Side-chain edits in a minibinder against a DeoR-type helix-turn-helix protein

An arginine on one of the target's helices stood in the midst of the binding site, offering both a charged tip and a long hydrocarbon stem. Around it lay polar neighbors, a stretch of nonpolar helix surface, a short strand and a glycine-rich loop. The target was an HTH deoR-type domain-containing protein from Eubacteriales, and the binder was a helical minibinder of 89 residues. Every structure here was predicted and every binding outcome inferred from those predictions, with nothing measured.

Target sequence: MSANERRAEIMRIMVARRQENMQVLAAELGVTDRTIRNDILVLTAEYPLETARGNGGGVRIADWYHPHKNIFSQDQISVLEQLMDKADDEQKKVLDQMLREYGSNKYSPAV

Starting binder sequence: SNKTPAQLAEDEASQADLKLITKLVGKDIDRAINGGQEEIDNLKSLLKRLEQFAAEYEEQATDDPADYTIIAVIFMNIDTIKIVLAMLQ

Backbone model:
Amino acid sequence: MSANERRAEIMRIMVARRQENMQVLAAELGVTDRTIRNDILVLTAEYPLETARGNGGGVRIADWYHPHKNIFSQDQISVLEQLMDKADDEQKKVLDQMLREYGSNKYSPAV
Amino acid sequence: SNKTPAQLAEDEASQADLKLITKLVGKDIDRAINGGQEEIDNLKSLLKRLEQFAAEYEEQATDDPADYTIIAVIFMNIDTIKIVLAMLQ
Repeated sequence: MSANERRAEIMRIMVARRQENMQVLAAELGVTDRTIRNDILVLTAEYPLETARGNGGGVRIADWYHPHKNIFSQDQISVLEQLMDKADDEQKKVLDQMLREYGSNKYSPAV
Repeated sequence: SNKTPAQLAEDEASQADLKLITKLVGKDIDRAINGGQEEIDNLKSLLKRLEQFAAEYEEQATDDPADYTIIAVIFMNIDTIKIVLAMLQ
């Protein structure tokens, strides 16, 4: 696995999990803790990855950062919103999940 | 040096990463110098994240001189950003 591939995988993990421990990332990716720390250092230059003193090696992605948001076009979002108005309860749950995961930032959960 | 091939490869990757972060910080500095308030705000946000990362790394650093080298390069980039932001105010 190249460094670029490893860093892309770290970002997929961080977007999905929103926070993780660097030691866990190192174990899952089969690299040293130093390698993961260097990866986070490089990634934080382009993405809002945050760490803190006293956090025991925790990394989190900023709450506002959702790169999979806006994957849907405006036309797709409009269709899904129209379907939401007529959807039953089970359909609303699925549509809400799709809009939260791939739609605009207005569907992000509050903090 | 009597390092294994794996240790030498890790050292080389680490040196490449330090050069890469310095290059990426330089690009954000250039964008702030040549851009508007949004680019300056992005540089301020980067500064905050690097300061947080350095503080956390200092807490986790070992006796290995490699950790101190990494921390020193982070602070060099932090200091450079601070000087640039002071000049842009």

That arginine was target Arg37. In the starting model, the binder's second helix ran past it toward the strand and loop, the first helix lay along target Asn38, Leu41, Val42 and Ala45, and the third approached target Arg34. Each trial made one edit to the working design, meaning the best binder so far, and was judged against it.

Trial 1 made F53D in the second helix, and the edit was computed to be unfavorable. Binder Phe53 had rested against target Arg37, Ile40 and Leu41, with a backbone hydrogen bond to target Thr51. The variant could not be placed reliably on the target, so its contacts were unknown. A short, charged aspartate was probably a poor substitute for a ring covering mostly nonpolar surface.

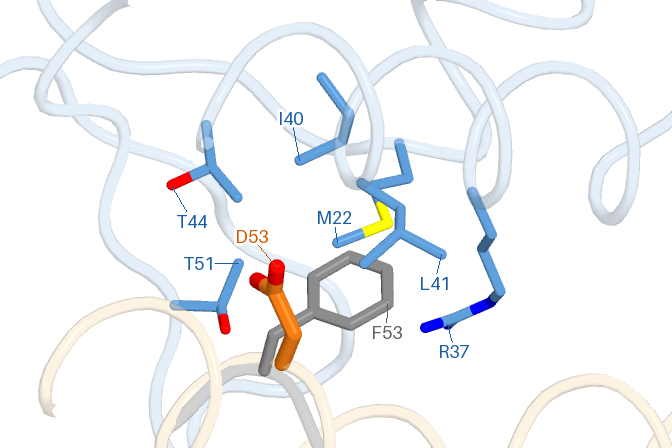
F53D overlaid on the working design's pose near target Arg37, Ile40, Leu41 and Thr51, with the old side chain in gray, the new one in orange and target residues in blue. Dashes in these pictures mark polar contacts in a single prediction; a bond that most other predictions lack is treated as absent in the text.

In trial 2, E10R in the first helix was computed to be strongly unfavorable. Binder Glu10 had lain against target Thr32 and hydrogen-bonded to it, whereas the arginine variant gave no trustworthy arrangement. The edit removed a hydrogen-bond acceptor and brought positive charge near target Arg34, and either could have mattered.

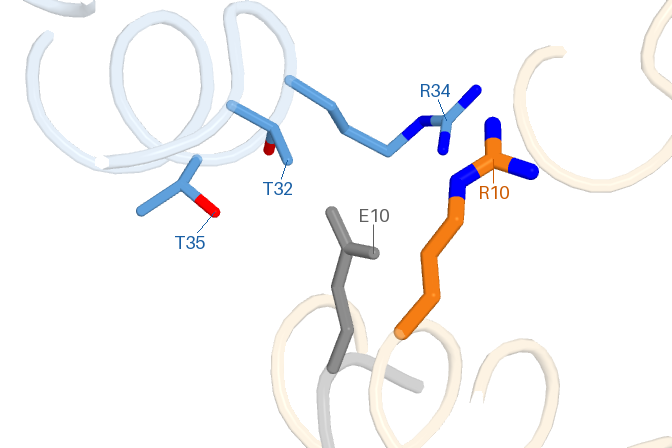
E10R overlaid on the working design's pose, with target Thr32, Arg34 and Thr35.

Trial 3 tested L20V, also in the first helix, and the computed effect was unfavorable. Binder Leu20 had touched target Val42, and the prediction for the variant was too uncertain to assign contacts. Valine kept the nonpolar character but was shorter, which suggested that reach mattered here.

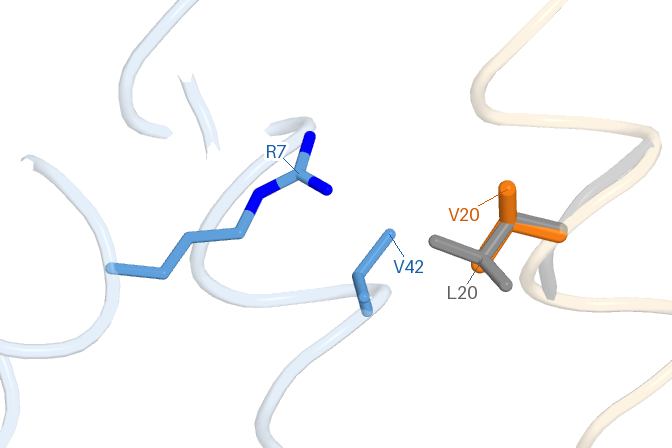
L20V beside target Arg7 and Val42.

One turn farther along, L24R in trial 4 was computed to be unfavorable. Binder Leu24 had covered target Ala45, and no dependable complex emerged with arginine. An alanine methyl group offers nothing to a charge, so the loss of a nonpolar match was a plausible cause, even with target Glu46 nearby.

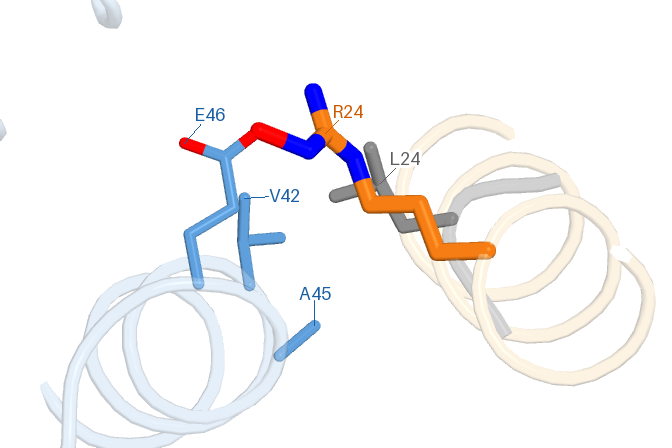
L24R with target Val42, Ala45 and Glu46.

Trial 5 introduced A55V in the second helix, with an unfavorable computed result. Binder Ala55 had sat against target Arg53, but the variant's placement was uncertain. Valine branches close to the backbone, so it may have crowded that contact or suited the helix less well.

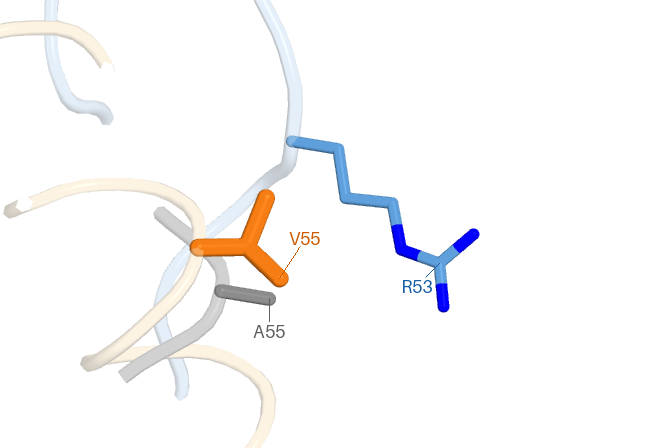
A55V next to target Arg53.

Trial 6 made E10H in the first helix and was computed to be strongly unfavorable. The prediction again failed to settle on a reliable complex, leaving no evidence that histidine could reproduce the bond from binder Glu10 to target Thr32. Arginine and histidine differed in shape but both removed the carboxylate, which pointed to the acidic group as the valuable feature.

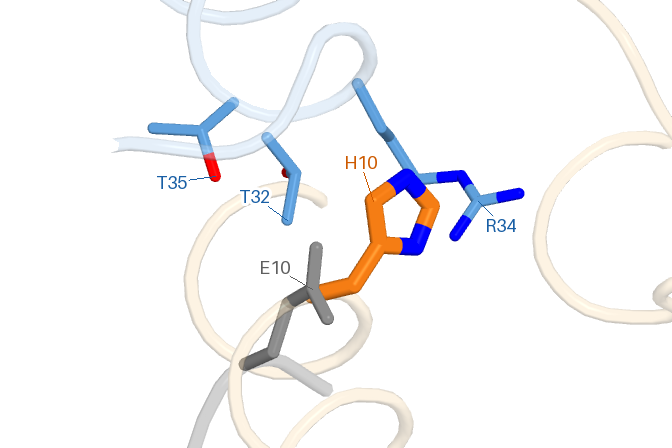
E10H overlaid on the working design's pose near target Thr32, Arg34 and Thr35.

In trial 7, Q60S in the second helix was computed to be roughly neutral. Binder Gln60 had leaned on target Arg37, and serine formed a hydrogen bond to that residue instead. One interaction seemed to compensate for the other. The starting sequence remained the working design.

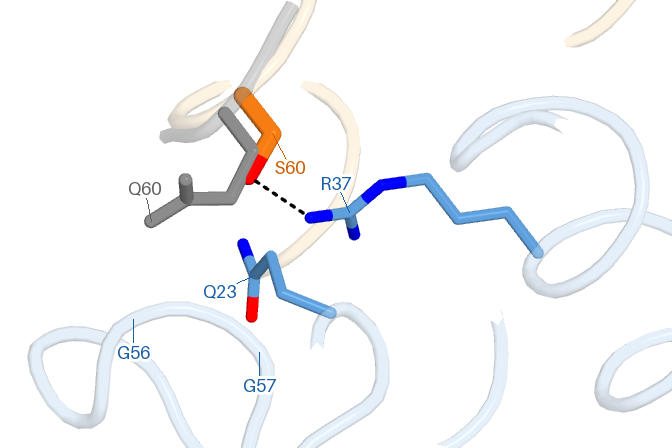
Q60S with target Gln23, Arg37, Gly56 and Gly57.

Trial 8 placed E56L in the second helix, an edit computed to be strongly favorable. Binder Glu56 had formed a salt bridge with target Arg37, touched target Thr51 and Ala52, and hydrogen-bonded to the backbone of target Gly57. Leucine instead nestled among target Met22, Thr51 and Arg53. Binder Gln60 gained hydrogen bonds to target Arg37 and the backbone of target Gly56, and binder Ile21 reached target Ala45. Meanwhile, binder Asp17 lost its contact with target Asn38, and binder Gln52 lost its backbone hydrogen bond to target Thr51.

A partly buried carboxylate must shed water, and a salt bridge does not always repay that cost. Leucine probably fitted this recess better, while binder Gln60 supplied the arginine with a polar partner. E56L was carried forward.

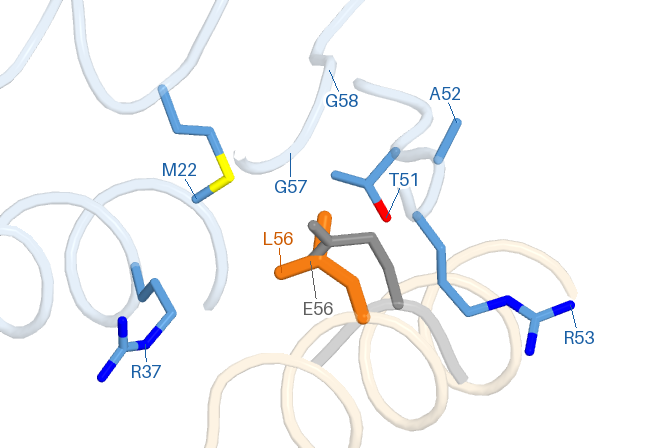
E56L among target Met22, Arg37, Thr51, Ala52, Arg53 and Gly57.

For trial 9, I21F in the first helix was computed to be favorable. Binder Phe21 met the same target residues as the isoleucine had, Leu41 and Ala45, while binder Asp17 shifted its contact from target Val42 to Asn38. With the partners at the edited position unchanged, the likeliest explanation was that the broader ring covered them more fully. The working design now held E56L and I21F.

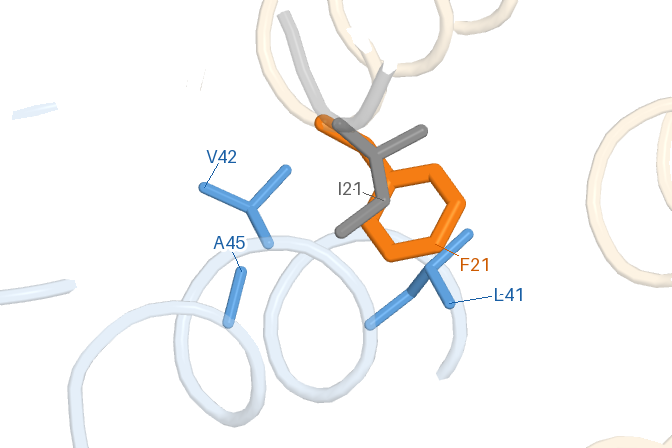
I21F facing target Leu41, Val42 and Ala45.

Trial 10 put D64W in the loop before the third helix, and it was computed to be unfavorable. The salt bridge from binder Asp64 to target Arg34 gave way to a tryptophan lying against that arginine. Binder Ser14 and Tyr57 gained hydrogen bonds to target Arg34 and Asn38, respectively, while binder Glu10 lost its close packing with target Thr32. The additions apparently did not make up for the lost charge pair and packing.

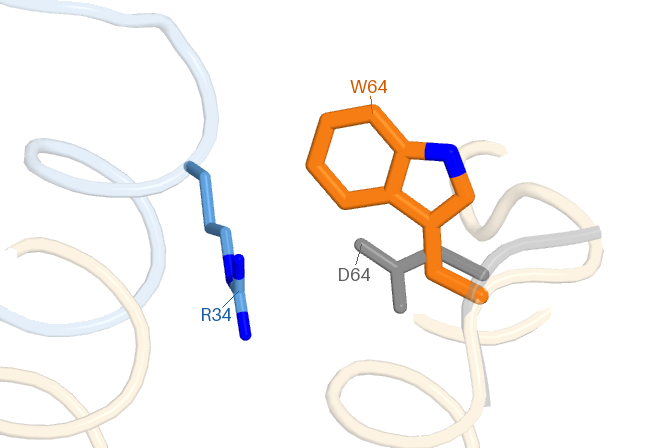
D64W beside target Arg34.

In trial 11, the second-helix edit L46Q was computed to be strongly unfavorable. Binder Leu46 had only grazed target Thr44 and Ala45, and glutamine still brushed Ala45. These contacts did not explain so large an effect. The leucine may have supported the binder's own fold.

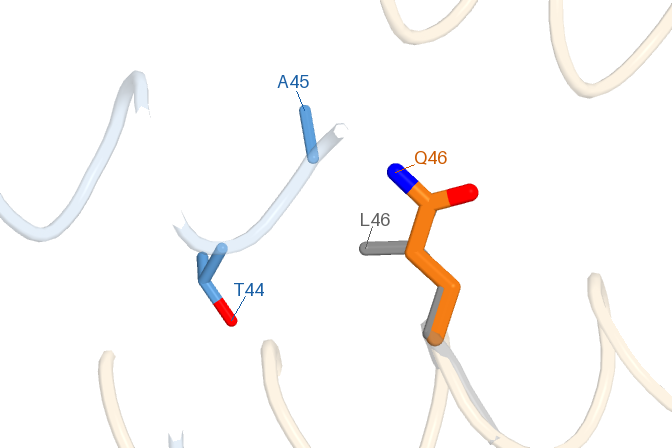
L46Q near target Thr44 and Ala45.

Trial 12 made R49N in the same helix, with a strongly unfavorable computed outcome. Binder Arg49 had hydrogen-bonded to both the side chain and backbone of target Thr44 while stretching across target Pro48, Leu49 and Glu50. Asparagine made only a hydrogen bond to the backbone of target Leu49. Elsewhere, binder Phe53 reached target Met22 and binder Tyr57 hydrogen-bonded to target Asn38. Those gains evidently could not replace a network for which asparagine seemed too short.

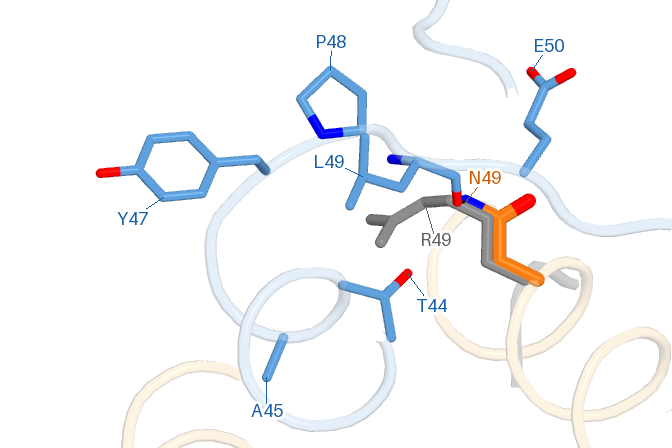
R49N with target Thr44, Tyr47, Pro48, Leu49 and Glu50.

E59D, the second-helix edit of trial 13, was computed to make little difference. Both acids lay against target Arg53, but aspartate exchanged the glutamate's hydrogen bond to the backbone of target Gly54 for a salt bridge with that arginine. The trade appeared about even, and the working design kept Glu59.

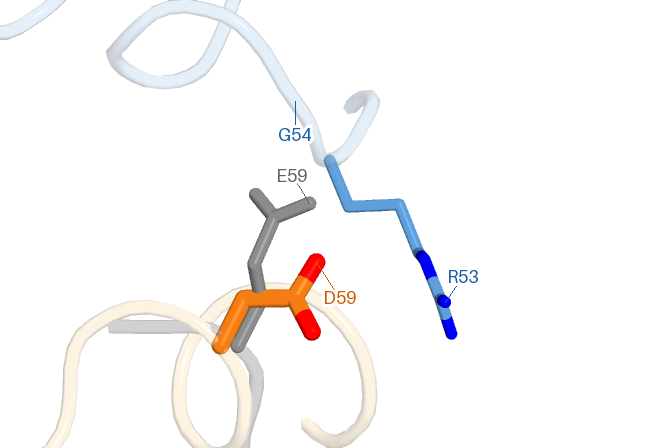
E59D beside target Arg53 and Gly54.

Trial 14 tested D64Y in the binder's loop, and the edit was computed to be unfavorable. Tyrosine rested on target Arg34 in place of the salt bridge, and binder Glu10 again lost its packing with target Thr32. The agreement between tyrosine and tryptophan suggested that a small acid served this position better than an aromatic ring.

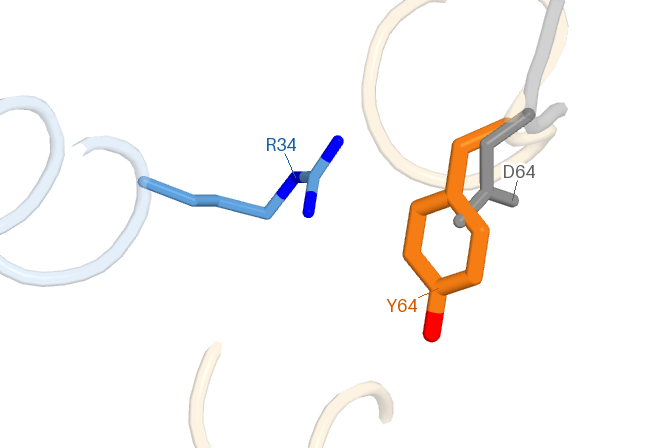
D64Y next to target Arg34.

In trial 15, A66M in the third helix was computed to be favorable. Binder Ala66 had made no consistent contact with the target, whereas methionine reached target Arg34. Binder Ser14 and Tyr57 gained hydrogen bonds to target Arg34 and Asn38, respectively, and binder Asp67 lost its salt bridge to target Arg34. The same hydrogen bonds had appeared with D64W, so they did not guarantee a benefit. Methionine probably helped by adding cover over the arginine while leaving binder Asp64 paired with it. A66M joined the working design.

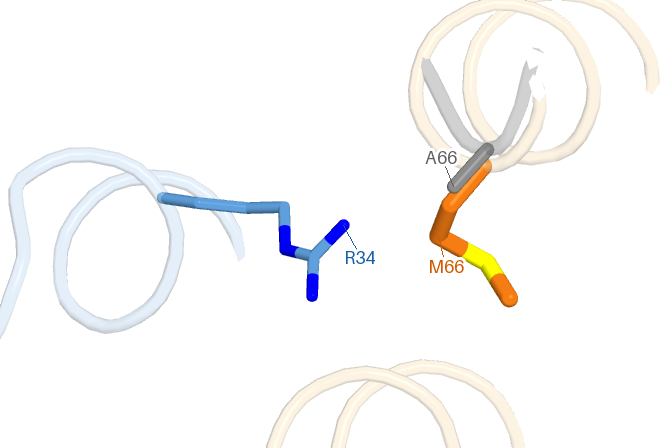
A66M with target Arg34.

Trial 16 introduced A55S in the second helix, and its computed effect was essentially neutral. Serine kept the alanine's contact with target Arg53 and added a hydrogen bond to it. Binder Leu56 also touched target Ala52, and binder Glu59 formed a salt bridge with target Arg53. The new polar interactions may have offered little over bonds to water. Together with A55V, this suggested that small size counted for more than polarity, and binder Ala55 was retained.

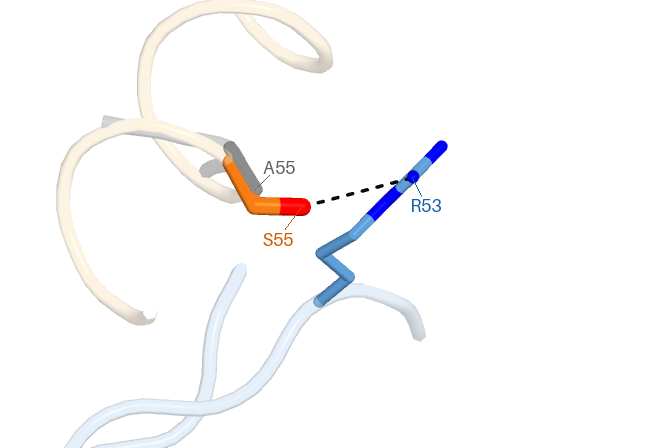
A55S beside target Arg53.

In trial 17, R49M in the second helix was computed to be strongly unfavorable. In the working design, binder Arg49 hydrogen-bonded to the side chain of target Thr44 and the backbones of target Thr44 and Tyr47, and lay across target Pro48 and Glu50. Methionine touched target Thr44, Pro48 and Leu49 but made none of those bonds. Binder Leu46 gained contact with target Thr44 and binder Tyr57 bonded to the backbone of target Asn38, while binder Asp67 lost a salt bridge with target Arg37. Asparagine had offered polarity without length, and methionine offered length without hydrogen-bond donors, so the position appeared to need both.

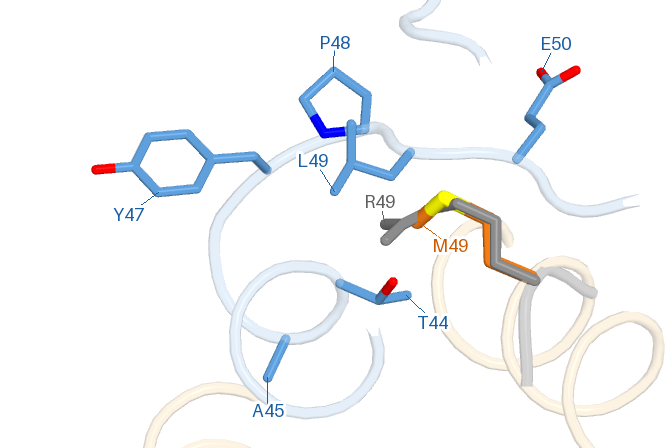
R49M with target Thr44, Tyr47, Pro48, Leu49 and Glu50.

The best design overall combined E56L, I21F and A66M. It was computed to be far more favorable than the start, and its interface was predicted with confidence.

Final binder sequence: SNKTPAQLAEDEASQADLKLFTKLVGKDIDRAINGGQEEIDNLKSLLKRLEQFAALYEEQATDDPMDYTIIAVIFMNIDTIKIVLAMLQ

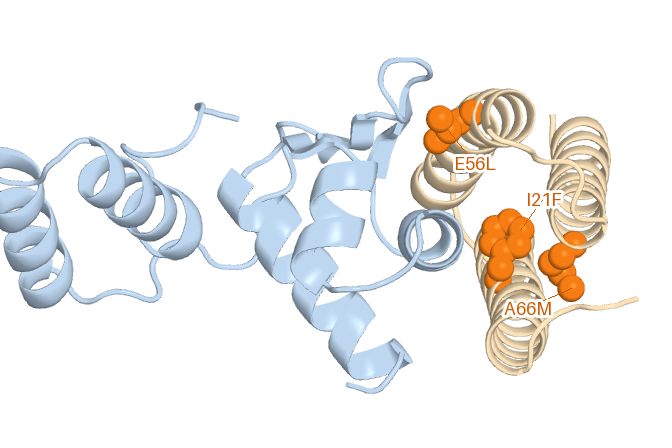
The whole final complex, with the target in pale blue, the binder in pale orange and the side chains that differ from the start as orange spheres.

Against this target, the predictions favored a nonpolar center with enough bulk and reach. Binder Phe53 covered target Arg37, Ile40 and Leu41, and leucine suited binder position 56, beside target Met22 and Arg53, much better than glutamate did. On the binder's first helix, they favored an aromatic ring at position 21 over target Leu41 and Ala45, flanked by leucines at 20 and 24.

Around that center, the predictions favored specific polar partners: an acid at binder position 10 for target Thr32, Arg34 and Thr35, another at 64 for target Arg34, and arginine at 49 for target Thr44 and the nearby backbone. Methionine at binder position 66 added useful cover over target Arg34, while positions 55, 59 and 60 tolerated serine, aspartate and serine, respectively. The changes to avoid were putting charge on the binder's nonpolar face, shortening its Leu20, placing valine at 55, making its Leu46 polar, and giving up its Glu10, Arg49 or Asp64, even where a replacement brought new contacts.